A binder for this site has to cover exposed leucine, valine and aromatic side chains while accommodating the polar and charged groups scattered among them. The surface, formed by helices and adjoining loops, belongs to the damage-inducible protein DinB from Bacteroidota.

The target sequence, possibly one domain of the protein, is: MNKDYFLALADYNLWVSRIAASWLNELTDDQWNQVIPSSFDSVKQTTLHLVSAEKIWLDYWQLVPDPVFLITQFDGTKEDLIQIWLQTSVALKLFIESYPPEAYPQSVCFTWRGVNWQMAFWQTFAHFINHATYHRGQLVTLLRQVGFTKLSSTDLATYFRVHPSVETLLFPDL

The starting design, a minibinder of 66 residues, is: SKEEKREKLARRNAETAVERARKLKPEDYEEYRELFEAALYFFENLDEELRRELLERIIKEIKKRR

This is the structural model for those sequences.
Amino acid sequence: MNKDYFLALADYNLWVSRIAASWLNELTDDQWNQVIPSSFDSVKQTTLHLVSAEKIWLDYWQLVPDPVFLITQFDGTKEDLIQIWLQTSVALKLFIESYPPEAYPQSVCFTWRGVNWQMAFWQTFAHFINHATYHRGQLVTLLRQVGFTKLSSTDLATYFRVHPSVETLLFPDL
Amino acid sequence: SKEEKREKLARRNAETAVERARKLKPEDYEEYRELFEAALYFFENLDEELRRELLERIIKEIKKRR
């Protein structure tokens, strides 16, 4: 499995987390807490789910004993949550930089609804990226609904256009 | 063991953080701060002696580079 693929998606995750953090830092308390029916009923709850999921996957990958889903214990401010999010995304990128490709097909153990499961690392990484994209789409929609208009693209294709490989810019026939 | 694997992962993370610190310029203050904060996260749940050892490696390299 190509480590460059995993590195690119880890860097994308950090890039997009920084963008989302910049939006959240500009929200009023009313916008942050406004109740809007969704999978998680506010910008706050949607963000908390995103950060909690990211942190617990990184904990599983690092073999942290008895990892805690952040949402069950978090009682801090918006600024505290954003700091945790950015710290986690930087740590995730560094983890992928250090994680050997030989481990990608090896099992990761995790607990879901009180049951122990295992899955290949690459599958759990793919799930994490996909899950984060899913809920970030919801986050963008909620931000528009609370009246926040200073949004920019979080598309993966946009990330690759501003961080191109040589091959994405070449035309074979010139 | 699981604990031995976790310690091995932590040592690899520390080595990567040290290598990242070596590539930074002395004026890259924000990147040093981010690196140090990521290290605090990586080692949060380690035994205190190991945590101190690994953080000290990273801090030492950051001080050399700044």

No experiment supports the structures or binding outcomes described here; all are predictions.

At the start, the binder's first helix runs past target Gln62, Leu63 and Ser98, while its second lies against target Leu58, Val90, Ala91, Leu94 and Phe95. Each design makes one substitution in the reference, meaning the best design so far, and is compared with it.

The first design, p.Asn13Val, is predicted to boost binding greatly. Asn13, in the binder's first helix, hydrogen bonds to target Gln62 and Ser98. Valine gives up those bonds and rests against target Leu94, while binder Leu9 shifts from target Leu63 and Tyr99 to Phe95. Interface hydrogen bonds largely replace bonds to water, so burying nonpolar surface is probably worth more here. This design becomes the reference.

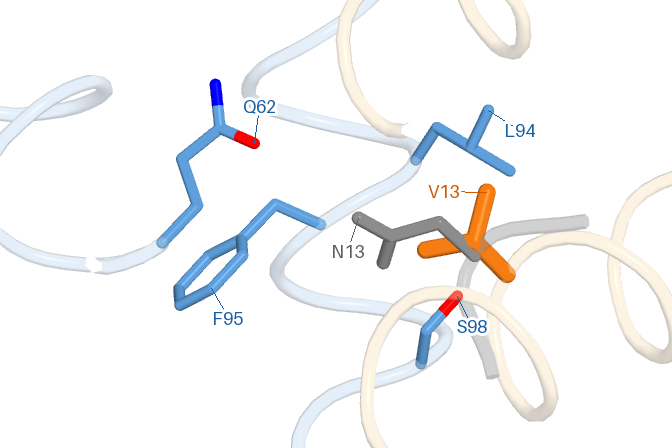
The p.Asn13Val substitution, with the old side chain in gray, the new one in orange, and target Gln62, Leu94, Phe95 and Ser98 in blue. Only one of the repeated predictions is pictured each time, with dashes for its possible hydrogen bonds; only those that persist from model to model count as bonds in the text.

With p.Val13Ser, the modelled interaction gets much weaker. Serine restores the hydrogen bonds to target Gln62 and Ser98 but loses valine's contact with Leu94. Two polar residues with the same partners now trail valine, which strengthens the inference that this position suits a nonpolar group. Val13 stays.

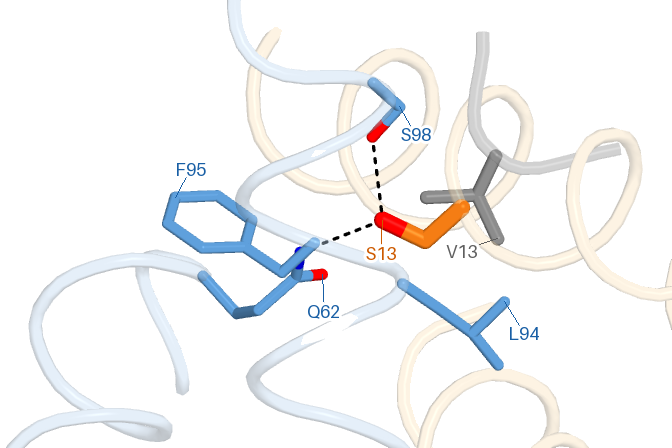
The p.Val13Ser substitution among target Gln62, Leu94, Phe95 and Ser98.

Near the binder's amino terminus, p.Lys2Leu is expected to hurt binding. Lysine only grazes target Leu63, whereas leucine settles against it. Farther along, binder Thr16 loses its hydrogen bond to target Ser98, though the contacts establish no clear cause. An added hydrophobic contact is no guarantee of improvement, and Lys2 is kept.

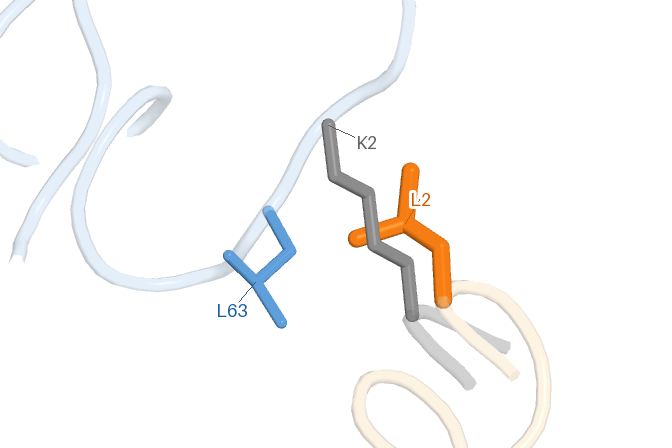
The p.Lys2Leu substitution beside target Leu63.

The design carrying p.Ala39Leu, in the second helix, underperforms in silico. Neither side chain does more than brush target Leu94, so the extra bulk adds little interface. It may instead nudge the binder's helices, since binder Arg6 and Thr16 lose hydrogen bonds to the target. Alanine remains.

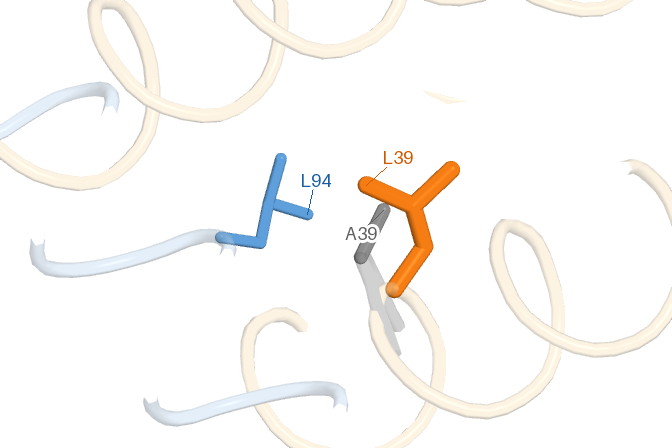
The p.Ala39Leu substitution near target Leu94.

Predicted binding is essentially unchanged by p.Lys5Arg. Both residues lean from the first helix onto target Leu63, although binder Arg6 loses its packing there after the swap. Each offers a long aliphatic stem with a positive tip, which plausibly makes them interchangeable. The reference keeps Lys5.

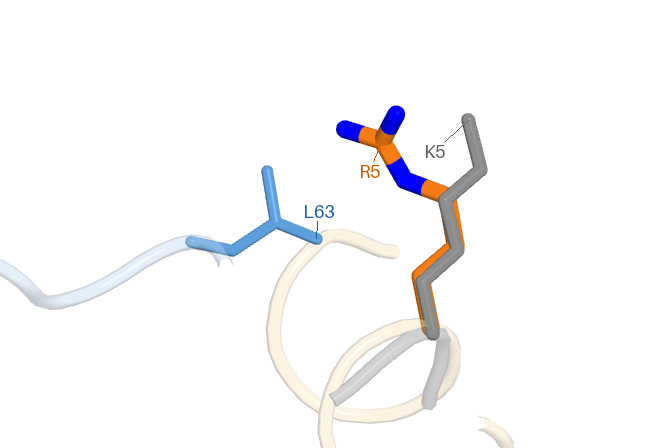
A close view of p.Lys5Arg and target Leu63.

In the second helix, p.Tyr41Gln leaves the modelled interaction about as strong as before. In the reference, tyrosine lies against target Leu58 and Gln62 and hydrogen bonds to Asp59. Glutamine instead bonds to the backbone of target Gln87. A new polar partner may compensate for the missing ring, but with no gain, Tyr41 stays.

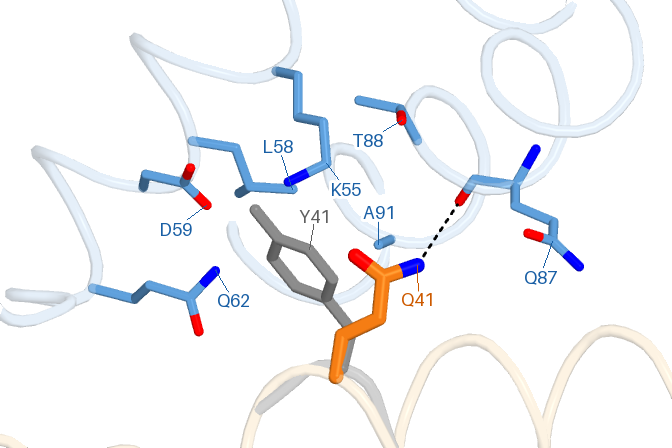
The p.Tyr41Gln substitution with target Leu58, Asp59, Gln62 and Gln87.

At the same position, p.Tyr41Phe is predicted to impair binding severely. Phenylalanine contacts target Lys55, Leu58, Thr88 and Ala91, but it has no hydroxyl to bond with Asp59. Since glutamine is tolerated, hydrogen bonding seems to matter more here than aromatic character, and the closest match in shape can be the poorer replacement. The reference stands.

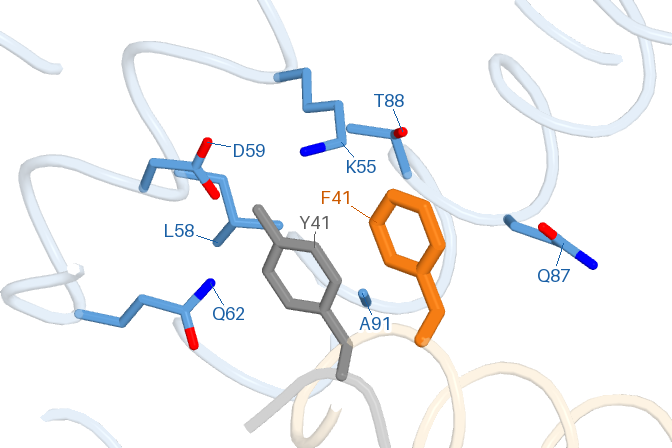
The p.Tyr41Phe substitution with target Lys55, Leu58, Asp59, Thr88 and Ala91.

The p.Glu37Asp design performs on a par with the reference in silico. Glutamate reaches from the second helix to hydrogen bond with target Gln87, while aspartate, one methylene shorter, scarcely meets it. That bond apparently contributes little, and the substitution is not carried forward.

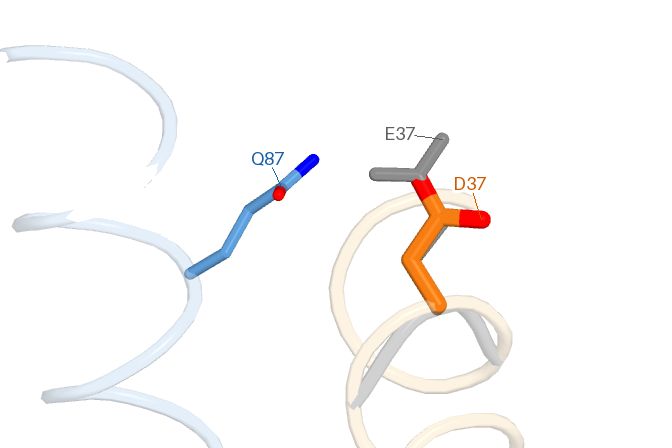
The p.Glu37Asp substitution opposite target Gln87.

Back in the first helix, p.Lys2Arg is expected neither to help nor to hurt. Lysine skims target Leu63, and arginine skims both Leu63 and Val64. Unlike leucine, arginine preserves a flexible, charged side chain, which may suit this peripheral position. The reference is unchanged.

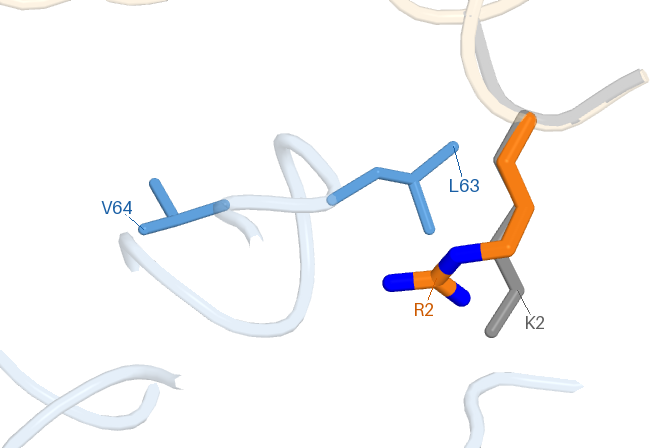
The p.Lys2Arg substitution near target Leu63 and Val64.

The substitution p.Phe42Trp is predicted to diminish binding sharply. Phenylalanine projects from the second helix into a cluster of target Leu58, Gln62, Ala91, Leu94 and Phe95. Tryptophan retains only Gln62 and Phe95. When a larger residue touches less of the target, a likely explanation is that it cannot seat properly. Tryptophan is not adopted.

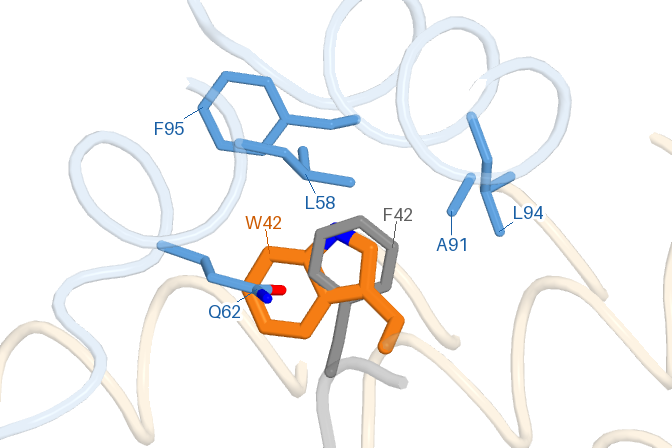
The p.Phe42Trp substitution amid target Leu58, Gln62, Ala91, Leu94 and Phe95.

With p.Glu34Val, also in the second helix, the modelled interaction gets far weaker. Both side chains touch target Val90, but only glutamate forms a salt bridge with target Arg18. No other contacts change, making the lost charge pair the most likely cause. Glu34 is retained.

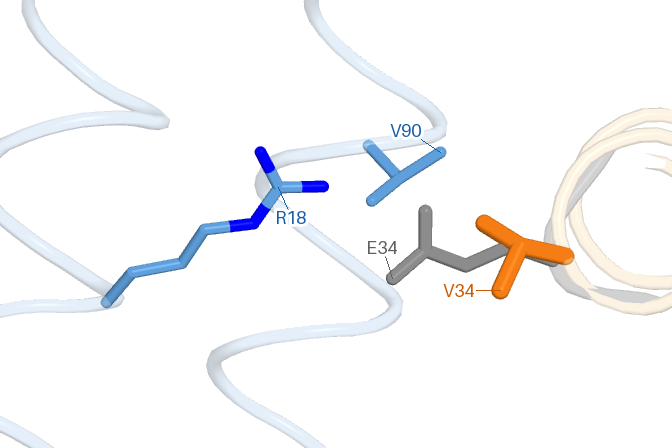
The p.Glu34Val substitution with target Arg18 and Val90.

In the loop after the second helix, p.Asn45Ala is expected to hurt binding. Asparagine rests on target Pro65 in the reference, whereas alanine makes no lasting contact with the target. Binder Arg6 also loses its hydrogen bond to the backbone of target Leu63. Asn45 may help steady this edge of the interface, and it stays.

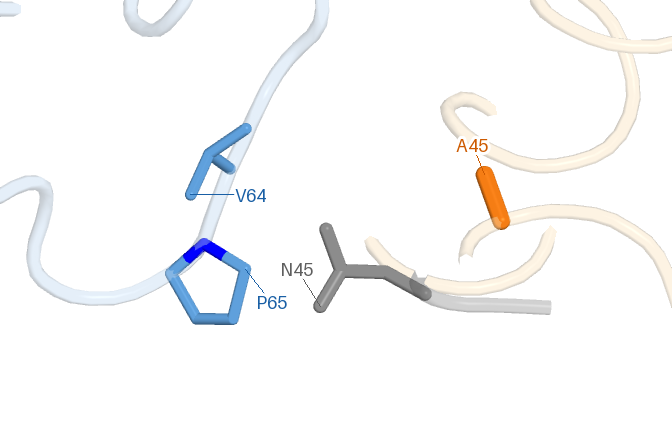
The p.Asn45Ala substitution beside target Val64 and Pro65.

The p.Arg12Ile design underperforms by a wide margin in silico. From the first helix, arginine hydrogen bonds to the backbone of target Ser98 and lies along Pro100. Isoleucine merely touches Ser98. Its short hydrocarbon side chain has neither the reach nor the donor groups of arginine, which probably explains the loss. Arg12 is kept.

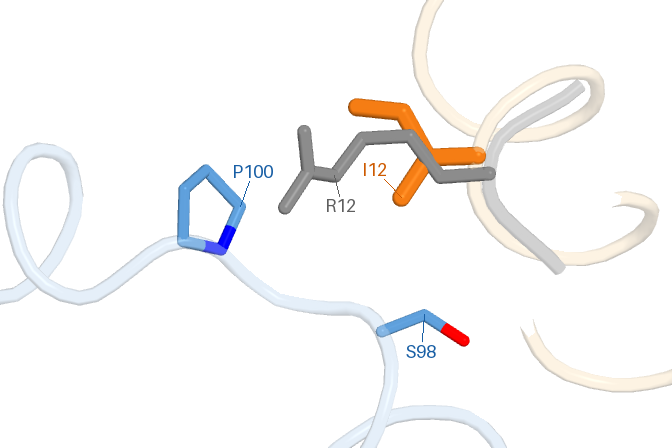
A close view of p.Arg12Ile with target Ser98 and Pro100.

In the second helix, p.Ala38Ile is predicted to impair binding greatly. Either residue contacts target Val90 and Ala91, so isoleucine finds no new partner. Meanwhile, binder Val13 comes away from target Leu94. The branched side chain may act as a wedge where alanine lets the helices approach closely, and the reference keeps Ala38.

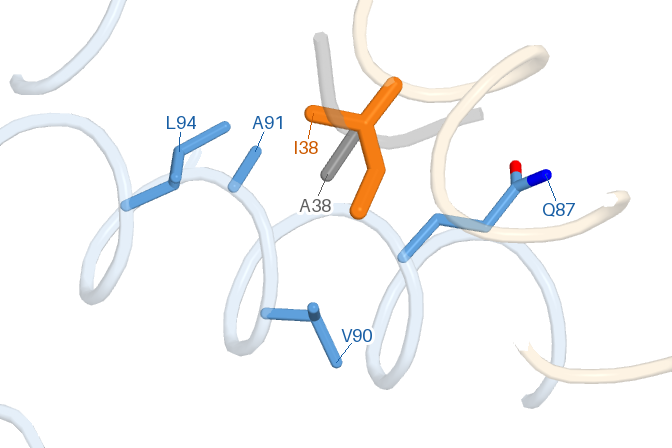
The p.Ala38Ile substitution facing target Gln87, Val90, Ala91 and Leu94.

The modelled interaction gets much weaker with p.Asn45Asp. Asparagine's contact with target Pro65 gives way to a glancing approach to Val64 and Pro65. Aspartate is similar in size, but its charge is presumably costly to strip of water beside these nonpolar residues. Taken with the alanine result, this suggests a need for both reach and neutrality. Asn45 remains.

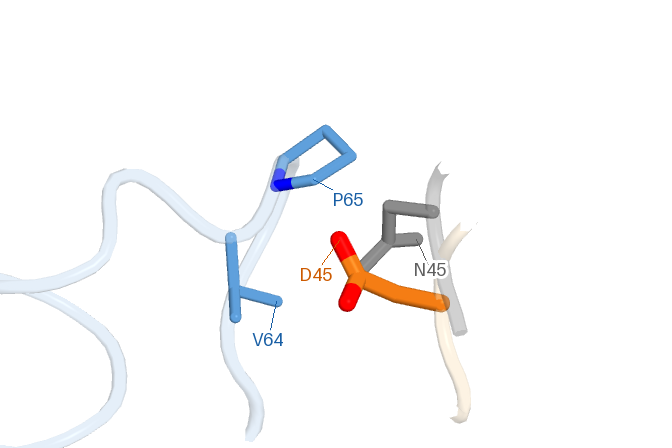
The p.Asn45Asp substitution next to target Val64 and Pro65.

The p.Phe42Met design roughly matches the reference in silico. Methionine keeps phenylalanine's contacts with target Gln62, Ala91, Leu94 and Phe95, though not Leu58. A flexible nonpolar chain can apparently stand in for the ring. The reference does not change.

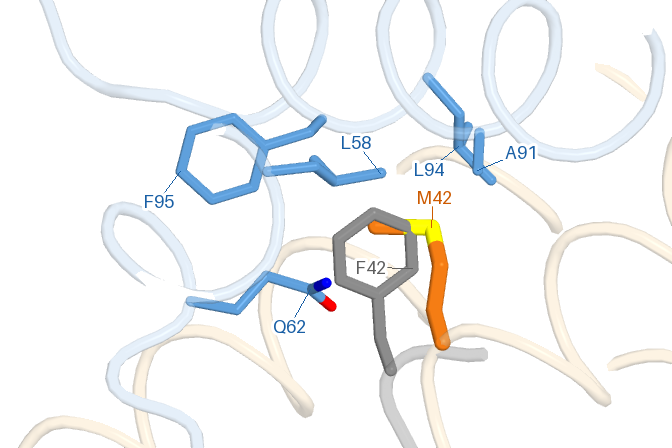
The p.Phe42Met substitution among target Leu58, Gln62, Ala91, Leu94 and Phe95.

In the first helix, p.Leu9Gln is expected to hurt binding badly. Leucine sits against target Gln62 and Phe95. Glutamine keeps Phe95 and hydrogen bonds to the backbone of target Trp61, but binder Arg12 and Thr16 lose their bonds to target Ser98. The new bond probably cannot repay the cost of placing an amide in hydrophobic surroundings. Leu9 is retained.

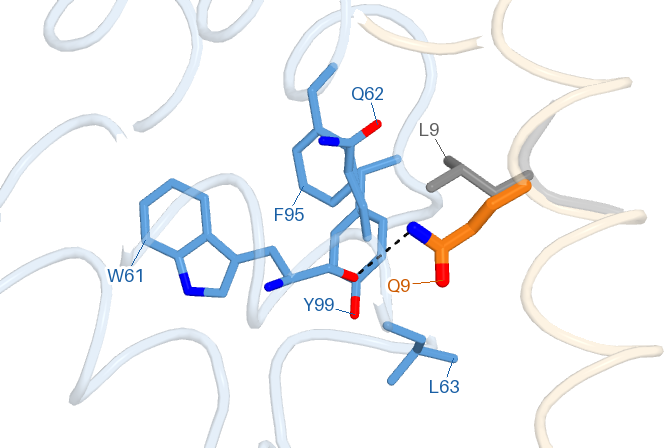
The p.Leu9Gln substitution with target Trp61, Gln62, Leu63, Phe95 and Tyr99.

The substitution p.Phe42Leu is predicted to improve binding. Leucine meets the same target residues as phenylalanine: Leu58, Gln62, Ala91, Leu94 and Phe95. It may fit them more comfortably, while keeping the Leu58 contact that methionine and tryptophan lose. Binder Leu9 also shifts toward target Leu63 and Tyr99, but it does so in several poorer designs too, so that shift alone cannot explain the gain. This design, carrying Val13 and Leu42, becomes the reference.

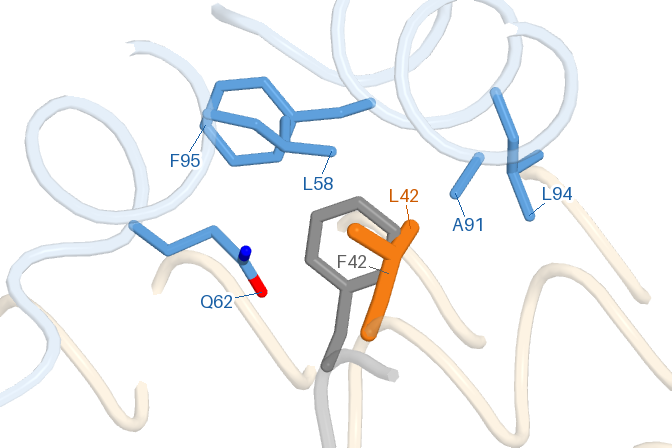
The p.Phe42Leu substitution amid target Leu58, Gln62, Ala91, Leu94 and Phe95.

Against this reference, p.Leu9Met makes little difference to predicted binding. Leucine touches target Leu63 and Tyr99, while methionine lies against Phe95, Ser98 and Tyr99. Set beside the glutamine result, this suggests that nonpolar character matters more here than the exact partners. Leu9 stays.

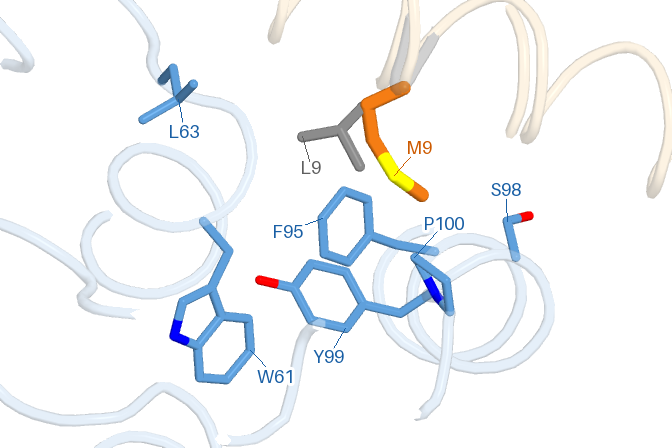
The p.Leu9Met substitution with target Leu63, Phe95, Ser98 and Tyr99.

The best design overall is p.Asn13Val + p.Phe42Leu, which far outperforms the starting design in silico and has a confidently modelled interface.

Its sequence is: SKEEKREKLARRVAETAVERARKLKPEDYEEYRELFEAALYLFENLDEELRRELLERIIKEIKKRR

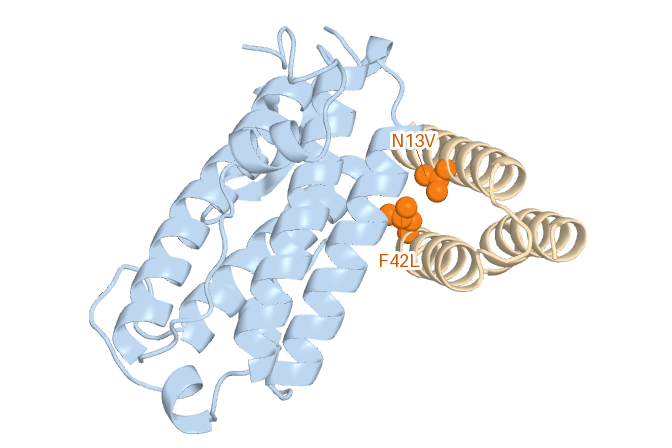
The whole final complex, with the target in pale blue, the binder in pale orange, and the side chains of binder Val13 and Leu42 as orange spheres.

For this target, the predictions favor a nonpolar center built from modestly sized side chains. On the binder, that means valine at position 13 against target Leu94, leucine at 42 among target Leu58, Ala91, Leu94 and Phe95, and leucine or methionine at 9. Small alanines suit binder positions 38 and 39.

Around that center, they favor particular polar residues: binder Glu34 paired with target Arg18, binder Arg12 bonded to the backbone of target Ser98, and a neutral asparagine at binder position 45 beside the target's Val64 and Pro65 loop. Binder position 41 appears to need a side chain that can hydrogen bond, though its partner varies and is target Thr88 in the final model. Binder positions 2, 5 and 37 tolerate swaps that preserve charge.

The predictions argue against polar residues at binder positions 9 and 13, added bulk at 38 and 39, tryptophan at 42, and alanine or aspartate at 45. They also discourage purely hydrocarbon side chains at 2, 12, 34 and 41, even when these still touch the target.